Editing an antibody against a Methyloglobulus DUF2829 domain-containing protein

Target sequence: MNKSWSDSLKEATRQALQDCWPLSEDGCLHMKNGNGSFGTMRSGDLLDEKWLIKDKKTGAEYLYTSIDELIASGWAVD

Starting antibody Fv, with the heavy and light chains each numbered sequentially: VH: EVQLQQSGPELVQPGASVKISCKTSGYSFTRRNMHWVKQSHGKSLEWIGGILPGIGYASYKQSFKDKATLTVDKSSSTAYMELNSLTSEDSAVYYCATRRLKYWGQGTLVTVSA VL: DILLTQSPAILSVSPGERVSFSCRASQSFDVILHWFQQRINGSPRLLIEYISKLVSGIPSRFSGSGSGTDFTLTINSVESEDIADYYCQQHFGSPMTFGSGTKLEIK

In silico complex, binder last:
């Protein structure tokens, strides 16, 4: 069963993507999904407006066309 | 227009604490990150940390984790930084900045005297 | 932490001259580098984002370039109002860091 994120967390996610912050020491923004997955987004990709999430466990890459699509797919800042 | 207005200069004794304010206007306070930067006299700029105002999450440079505390008051669109256990090495100008460091406050001079 | 080394510490030039500021990063890999101006008693002013993108409202005499670990800010024809300190800054990862700065003096 997928978790739906609050409006506050969705807004914070938009802020983090727009501002490319907060980043960890690995140069990535860390993300969580309502389906229980975790992912990372590289700072360079964020600044190029490339909405690419790499799954932390599988290494699978998901490329979204917009911030809205990314959030609608269940991702939020972790 | 975006404005960040910081509180005035502080002259404090060693061991004291100080809380600097950064009042914002001209943008939606909770939609953009706020960062704090230190500049000692004659020296470069040093990032202290940042805060996501919407959820109150703050992250700090390791050397400032025990020195600085970042908070916000959403109702007044104001960000705060508290510096504790002040020493002469904390004497500096402190800036708030937002919009990926595009907009800066005017700076707050903190002087720690003997 | 990514160390940004700026050289020289002081540049002294005549009005109208071309000047270049150097910034070297301690590691490569998509260093996202920005340039700031700070006049005496002023707050930092963002000039260049993403190595080479001129910020709106900044005069076109400013430009940025570079790749790898070596980055340059250039003023094509220096004016007296350009007297200031100049800093590079990286946004690759936490913590954000600034360079040591280069002071521009006008003869």
């Amino acid at each position: 069963m997928n978790k739906s994120w609050s409006d506050s967390l969705k807004e914070a996610t938009r802020q983090a993507l727009q501002d490319c912050w907060p980043l960890s020491e690995d140069g990535c923004l860390h993300m969580k999904n309502g389906n229980g997955s975790f992912g990372t987004m590289r700072s360079g990709d964020l600044l190029d407006e490339k909405w690419l999430i790499k799954d932390k466990k599988t290494g699978a890459e998901y490329l979204y066309t917009s911030i809205d699509e990314l959030i609608a797919s269940g991702w939020a800042v972790d | 227009e975006v404005q960040l207005q910081q509180s005035g200069p502080e002259l404090v004794q060693p061991g004291a604490s100080v809380k600097i304010s950064c009042k914002t206007s001209g943008y939606s306070f909770t939609r953009r990150n706020m960062h704090w930067v230190k500049q000692s006299h004659g020296k470069s700029l040093e990032w202290i940390g940042g805060i996501l105002p919407g959820i109150g999450y703050a992250s700090y440079k390791q050397s400032f984790k025990d020195k600085a505390t970042l908070t916000v008051d959403k109702s007044s669109s104001t960000a705060y930084m508290e510096l504790n256990s002040l020493t002469s090495e904390d004497s500096a100008v402190y800036y708030c900045a937002t919009r990926r460091l595009k907009y800066w406050g005017q700076g707050t001079l903190v002087t720690v005297s003997a | 932490d990514i160390l940004l080394t700026q050289s020289p510490a002081i540049l002294s030039v005549s009005p109208g001259e071309r000047v270049s500021f150097s910034c070297r990063a301690s590691q490569s890999f998509d260093v996202i580098l920005h340039w700031f101006q700070q006049r005496i008693n002023g707050s930092p002013r963002l000039l260049i984002e993403y190595i080479s993108k001129l910020v709106s409202g900044i005069p076109s005499r400013f430009s940025g370039s570079g790749s790898g670990t070596d980055f340059t800010l250039t003023i094509n024809s220096v004016e007296s109002e350009d007297i200031a300190d100049y800093y590079c800054q990286q946004h690759f990862g936490s913590p954000m860091t600034f360079g040591s700065g280069t002071k521009l003096e006008i003869k």

All structures and binding effects described here come from computation, not from experiment.

Round 1. What happens with R to H at heavy position 32 and G to A at heavy position 54?

Prediction: The pair is beneficial and becomes the current lead. In CDR-H1, R32 forms a salt bridge with target D19, whereas H32 hydrogen-bonds to it and packs against it. In CDR-H2, G54 only grazes target Q15, while alanine's methyl group reaches the helical target residues E11 and A12. The added packing may explain the gain, but this round cannot separate the edits.

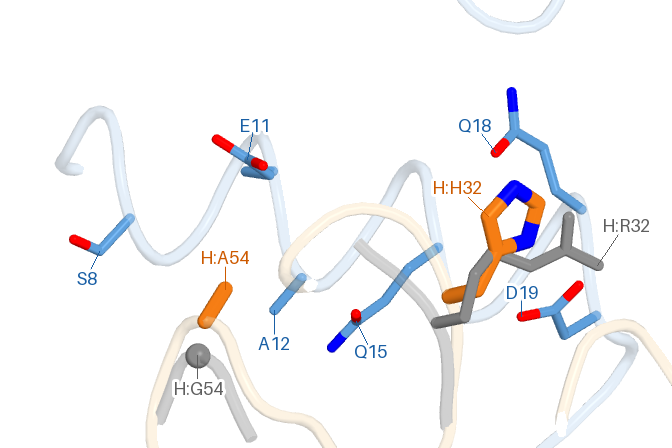
Heavy R32H and G54A near target E11, A12, Q15 and D19, with old side chains gray, new ones orange and target residues blue. Throughout, dashed lines are the polar contacts of just the one model drawn; only those that persist from model to model count as bonds in the text.

Round 2. How does I to F at light position 32 compare with the current lead?

Prediction: The variant binds more weakly. I32, in CDR-L1, rests against target G44 and L47. The phenylalanine version yields no reliable pose, so its contacts are unknown. A rigid ring may fit this helical surface less well than a compact branched chain.

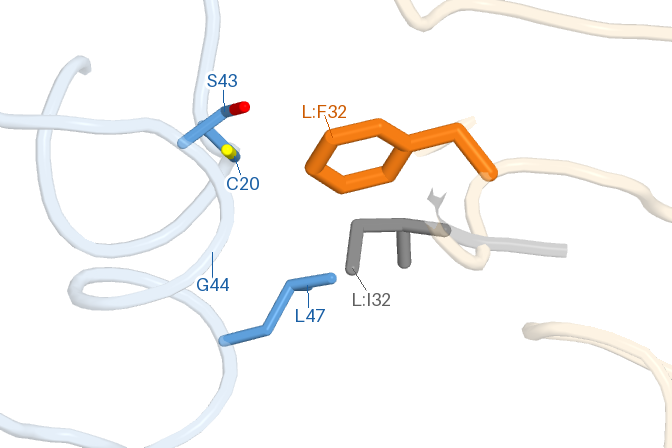
Light I32F beside target C20, S43, G44 and L47.

Round 3. What does F to Q at light position 92 do?

Prediction: The edit is neutral and is not kept. F92, in CDR-L3, lies against target loop residues D26 and G27, and its backbone hydrogen-bonds to target S43. Glutamine gives up the packing but still hydrogen-bonds to S43, suggesting that the ring is dispensable.

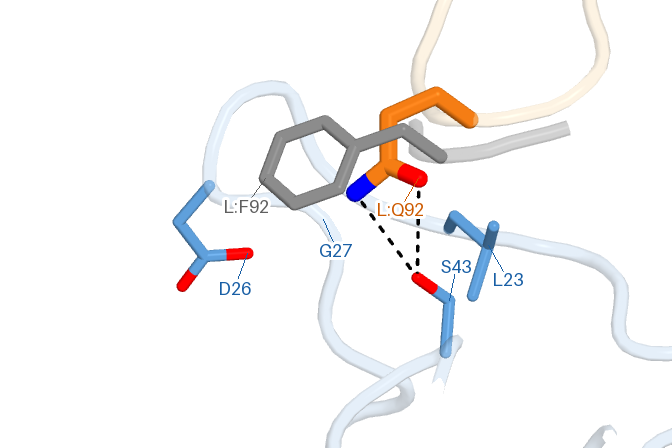
Light F92Q beside target D26, G27 and S43.

Round 4. What follows from N to Y at heavy position 33 with G to I at heavy position 50?

Prediction: Together they weaken binding. Y33 retains N33's contacts with target D19 and W21 and adds packing on target Q15 and A16. I50 presses against W21, which glycine hardly reaches. However, the pose shifts: heavy H35 loses W21, and heavy L52 loses both W21 and target P22. The added bulk may displace existing packing, though neither edit can be blamed alone.

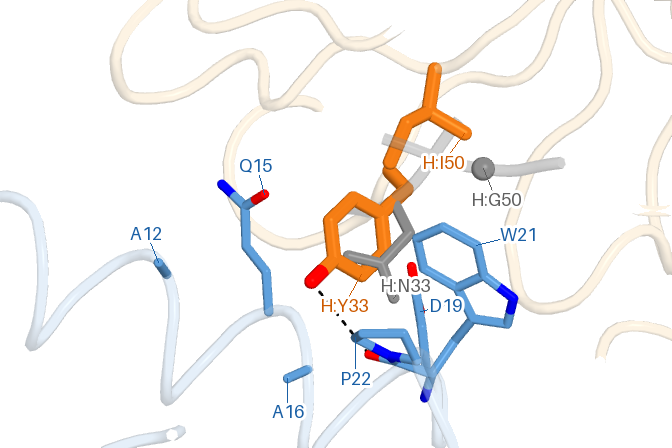
Heavy N33Y and G50I around target Q15, A16, D19 and W21.

Round 5. How does the design fare with L to H at heavy position 52 and Y to R at light position 50?

Prediction: The combination is deleterious. Heavy L52, in CDR-H2, packs on target Q15, W21 and P22; histidine adds a hydrogen bond to Q15 but loses P22, as does heavy Y57. Light R50, in CDR-L2, replaces tyrosine's hydrogen bond to target D48 with a salt bridge and touches target L47. The new polar contacts may not repay the lost nonpolar packing, but either edit could be responsible.

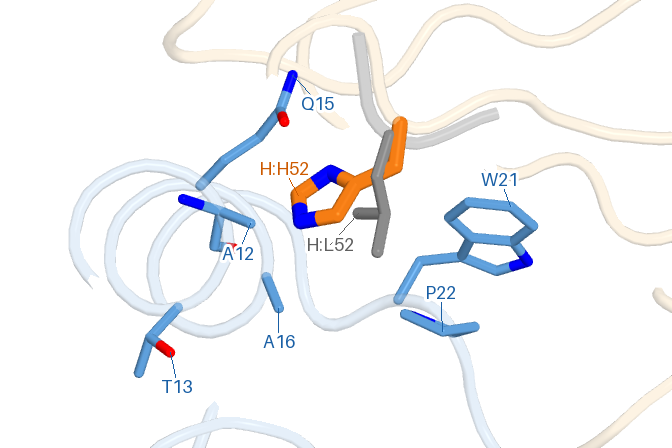
Heavy L52H near target Q15, W21 and P22.

Round 6. What is the effect of G to L at heavy position 50?

Prediction: Binding is much weaker, and no dependable pose emerges. G50, in CDR-H2, makes only marginal contact with target W21. Since this edit stands alone, the position itself is implicated: glycine probably leaves room that the tryptophan or the neighbouring antibody side chains need.

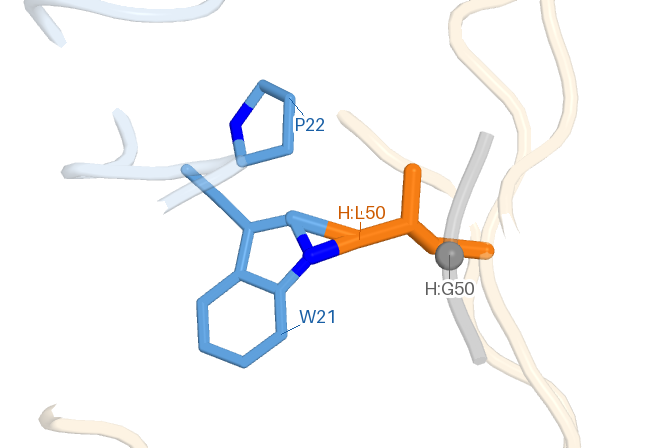
Heavy G50L next to target W21 and P22.

Round 7. What if S to T at heavy position 28 accompanies I to F at light position 32?

Prediction: This pair weakens binding. Neither residue at heavy 28 makes lasting contact with the target. Light F32 keeps target L47 and trades target G44 for C20 and S43, while heavy N33 loses its hydrogen bond to the backbone of target W21. Phenylalanine is the likelier cause, given round 2.

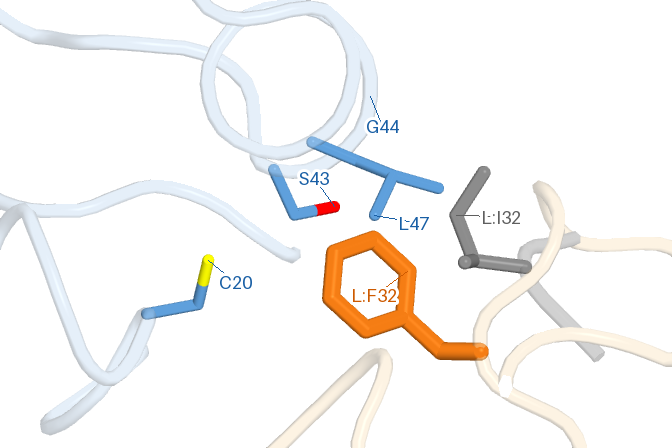
Light I32F among target C20, S43, G44 and L47.

Round 8. Does F to L at light position 92 change anything?

Prediction: Binding is essentially unchanged, so the current lead stands. Leucine still touches target G27 but lacks phenylalanine's packing on target D26 and the backbone hydrogen bond to target S43. Those contacts appear to contribute little.

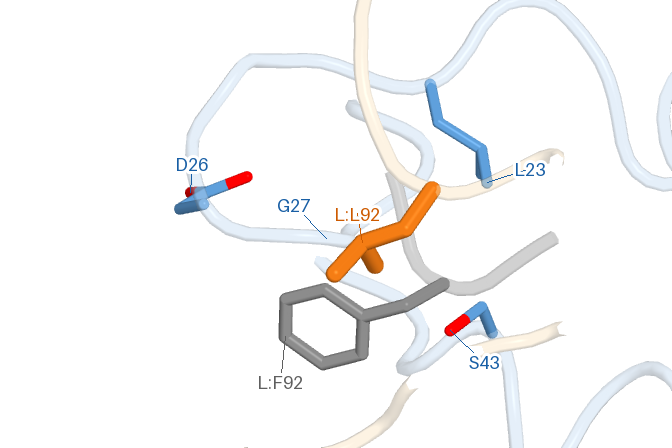
Light F92L near target D26, G27 and S43.

Round 9. What comes of H to L at heavy position 35 with G to F at heavy position 50?

Prediction: The variant binds more weakly. H35, in CDR-H1, packs against target W21, but leucine scarcely reaches it. F50 now contacts W21 and target P22, while heavy L52 loses both and heavy N33 loses its hydrogen bond to W21's backbone. As in round 4, filling position 50 seems to displace other contacts, although the loss of histidine may also matter.

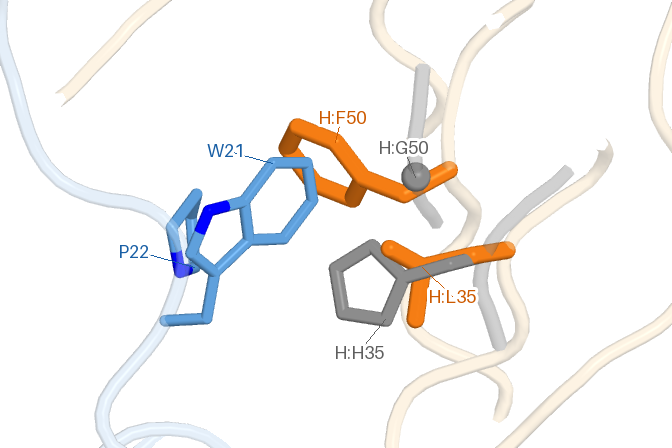
Heavy H35L and G50F beside target W21 and P22.

Round 10. How does L to M at heavy position 52 turn out?

Prediction: The edit strengthens binding and joins the current lead. Methionine preserves leucine's packing on target Q15, W21 and P22 and extends to target A12. Heavy H32 and N33 also gain packing on target Q18 and Q15, respectively. A longer, flexible nonpolar chain plausibly follows the surface between the target's helix and loop more closely.

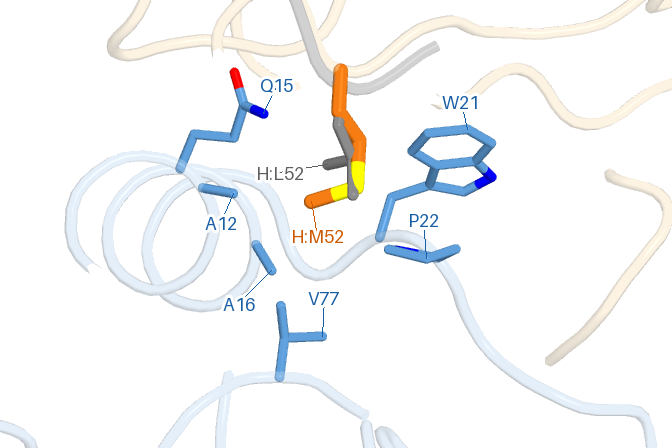
Heavy L52M among target A12, Q15, W21 and P22.

Round 11. What happens with N to S at heavy position 33?

Prediction: The variant binds much more tightly and becomes the current lead. N33, in CDR-H1, hydrogen-bonds to target Q15 and to the backbone of target W21. Serine gives up those bonds but still packs on both residues, keeps the backbone hydrogen bond to target D19, and adds one from its hydroxyl to D19. Heavy M52 now also reaches target V77. A small hydrogen-bond donor probably suits this confined spot beside the aspartate.

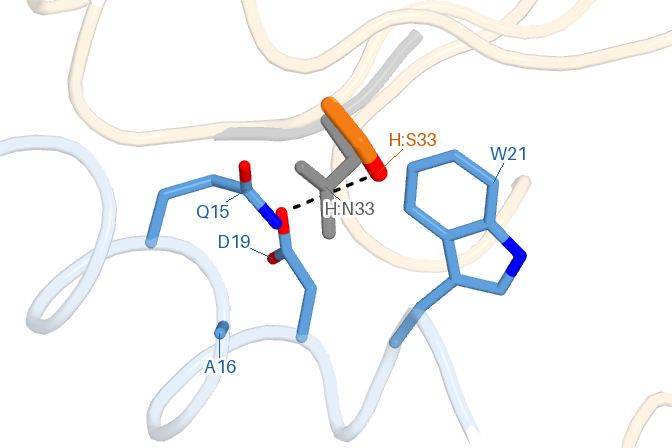
Heavy N33S with target Q15, D19 and W21.

Round 12. What does K to A at heavy position 102 do?

Prediction: The edit is neutral and is left out. Neither lysine nor alanine at this CDR-H3 position holds a steady contact with the target, which fits the lack of effect.

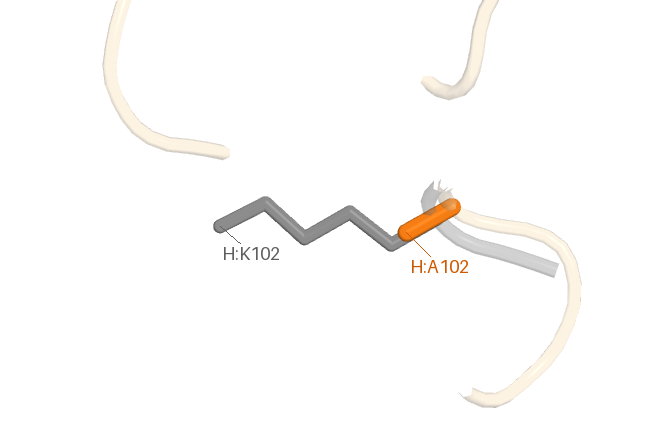
Heavy K102A, with no target residue near enough to be drawn.

Round 13. What about G to E at heavy position 50 with S to D at heavy position 59?

Prediction: The pair is strongly deleterious, and the complex cannot be modelled with confidence. In the current lead, S59 in CDR-H2 packs on target W21, and G50 lies just within reach of it. Placing acidic groups beside that largely nonpolar ring could bury unpaired charge, and glutamate also adds bulk at position 50. Their separate effects are unknown.

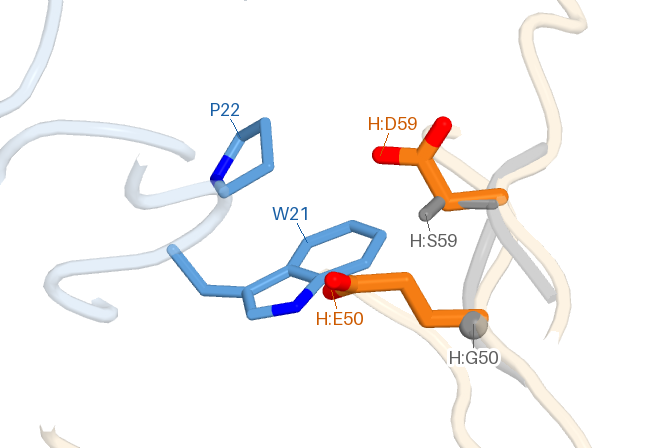
Heavy G50E and S59D laid onto the earlier design's pose, near target W21 and P22.

Round 14. How does R to S at heavy position 31 affect binding?

Prediction: It makes no appreciable difference, and arginine stays. R31, in CDR-H1, packs on target E11 and R14, forming a salt bridge with E11 but sitting near the like charge of R14. Serine loses these contacts and hydrogen-bonds through its backbone to target Q18. Attraction and repulsion may roughly cancel for the arginine.

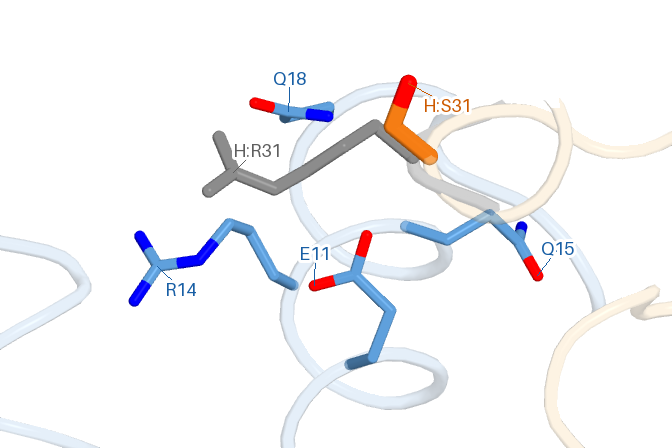
Heavy R31S near target E11, R14 and Q18.

Round 15. What results from F to Y at light position 92?

Prediction: This edit is neutral and is not carried forward. In the current lead, F92 touches only target G27; tyrosine also reaches target D26. With glutamine and leucine tolerated earlier, the position seems largely indifferent to side-chain chemistry.

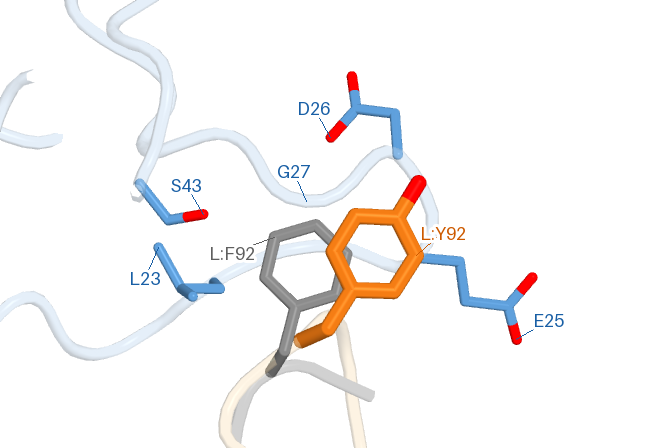
Light F92Y alongside target D26 and G27.

Round 16. What is the effect of K to R at light position 53?

Prediction: Binding stays about the same, so lysine remains. K53, in CDR-L2, has no persistent target contact, whereas arginine forms a salt bridge with target D48 and a hydrogen bond to the backbone of target L47. These bonds may do little more than replace interactions with water.

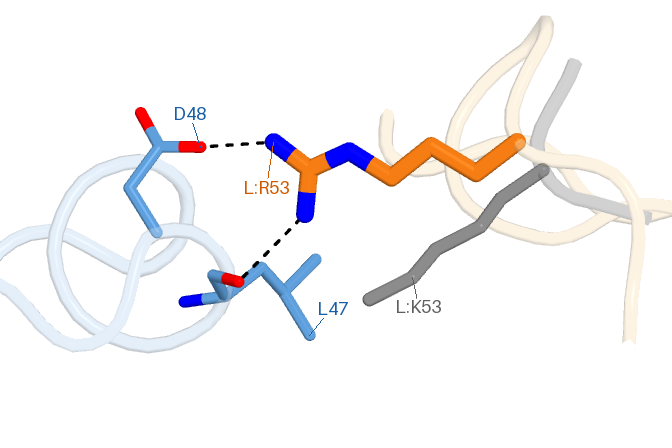
Light K53R near target L47 and D48.

Round 17. How does the design respond to R to G at heavy position 99?

Prediction: The effect is neutral, and the current lead is retained. Both arginine and glycine at this CDR-H3 position merely brush target D19, so the positive charge seems to add little. Neighbouring heavy R100 loses its hydrogen bond to the backbone of target Q18 but gains packing on target L47.

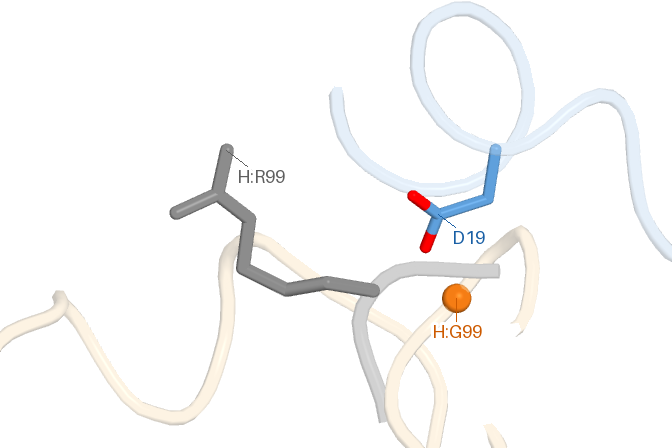
Heavy R99G near target D19.

Round 18. What does H to R at heavy position 32 do?

Prediction: Restoring the starting residue is neutral, and histidine stays. Arginine exchanges histidine's hydrogen bond and packing with target D19 for a salt bridge, and it hydrogen-bonds to the backbone of target Q18. Either residue appears to serve D19 adequately. This suggests that heavy A54 supplied the gain in round 1, though the surrounding sequence has since changed.

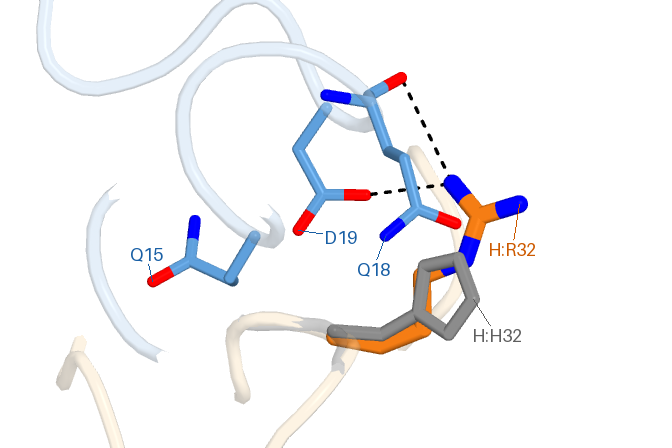
Heavy H32R beside target Q18 and D19.

The best design overall comes from round 11 and carries heavy R32H, N33S, L52M and G54A, with the light chain unchanged. It is predicted to bind much more tightly than the starting antibody, and its interface is modelled with confidence.

Its sequence is: VH: EVQLQQSGPELVQPGASVKISCKTSGYSFTRHSMHWVKQSHGKSLEWIGGIMPAIGYASYKQSFKDKATLTVDKSSSTAYMELNSLTSEDSAVYYCATRRLKYWGQGTLVTVSA VL: DILLTQSPAILSVSPGERVSFSCRASQSFDVILHWFQQRINGSPRLLIEYISKLVSGIPSRFSGSGSGTDFTLTINSVESEDIADYYCQQHFGSPMTFGSGTKLEIK

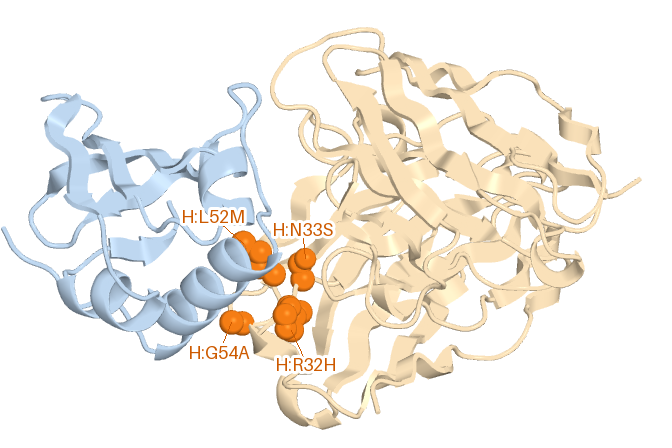
The whole final complex, with the target pale blue, the antibody pale orange and side chains that differ from the start shown as orange spheres.

What does this target want from a binder? The predictions favor a close, uncrowded fit around target D19 and W21. D19 is best served by a small hydrogen-bond donor, serine, at heavy 33, supported by histidine or arginine at heavy 32 and packing from heavy R100. W21 is surrounded by heavy S33, H35, M52 and S59 and light M96, with glycine leaving space at heavy 50.

Along the target helix bearing E11, A12 and Q15, the predictions favor flexible, nonpolar methionine at heavy 52 and probably alanine at heavy 54. At target L47, they favor isoleucine over phenylalanine at light 32, with light Y50 packing alongside. Light 92 accepts varied side chains, and the edits tried at heavy 31, 99 and 102 and light 53 are predicted to be neutral.

Above all, the predictions argue against filling heavy position 50: every replacement tried there, alone or paired, is computed to weaken binding. Extra bulk or acidic groups near target W21 look risky, and a new salt bridge to target D48 brings no predicted gain.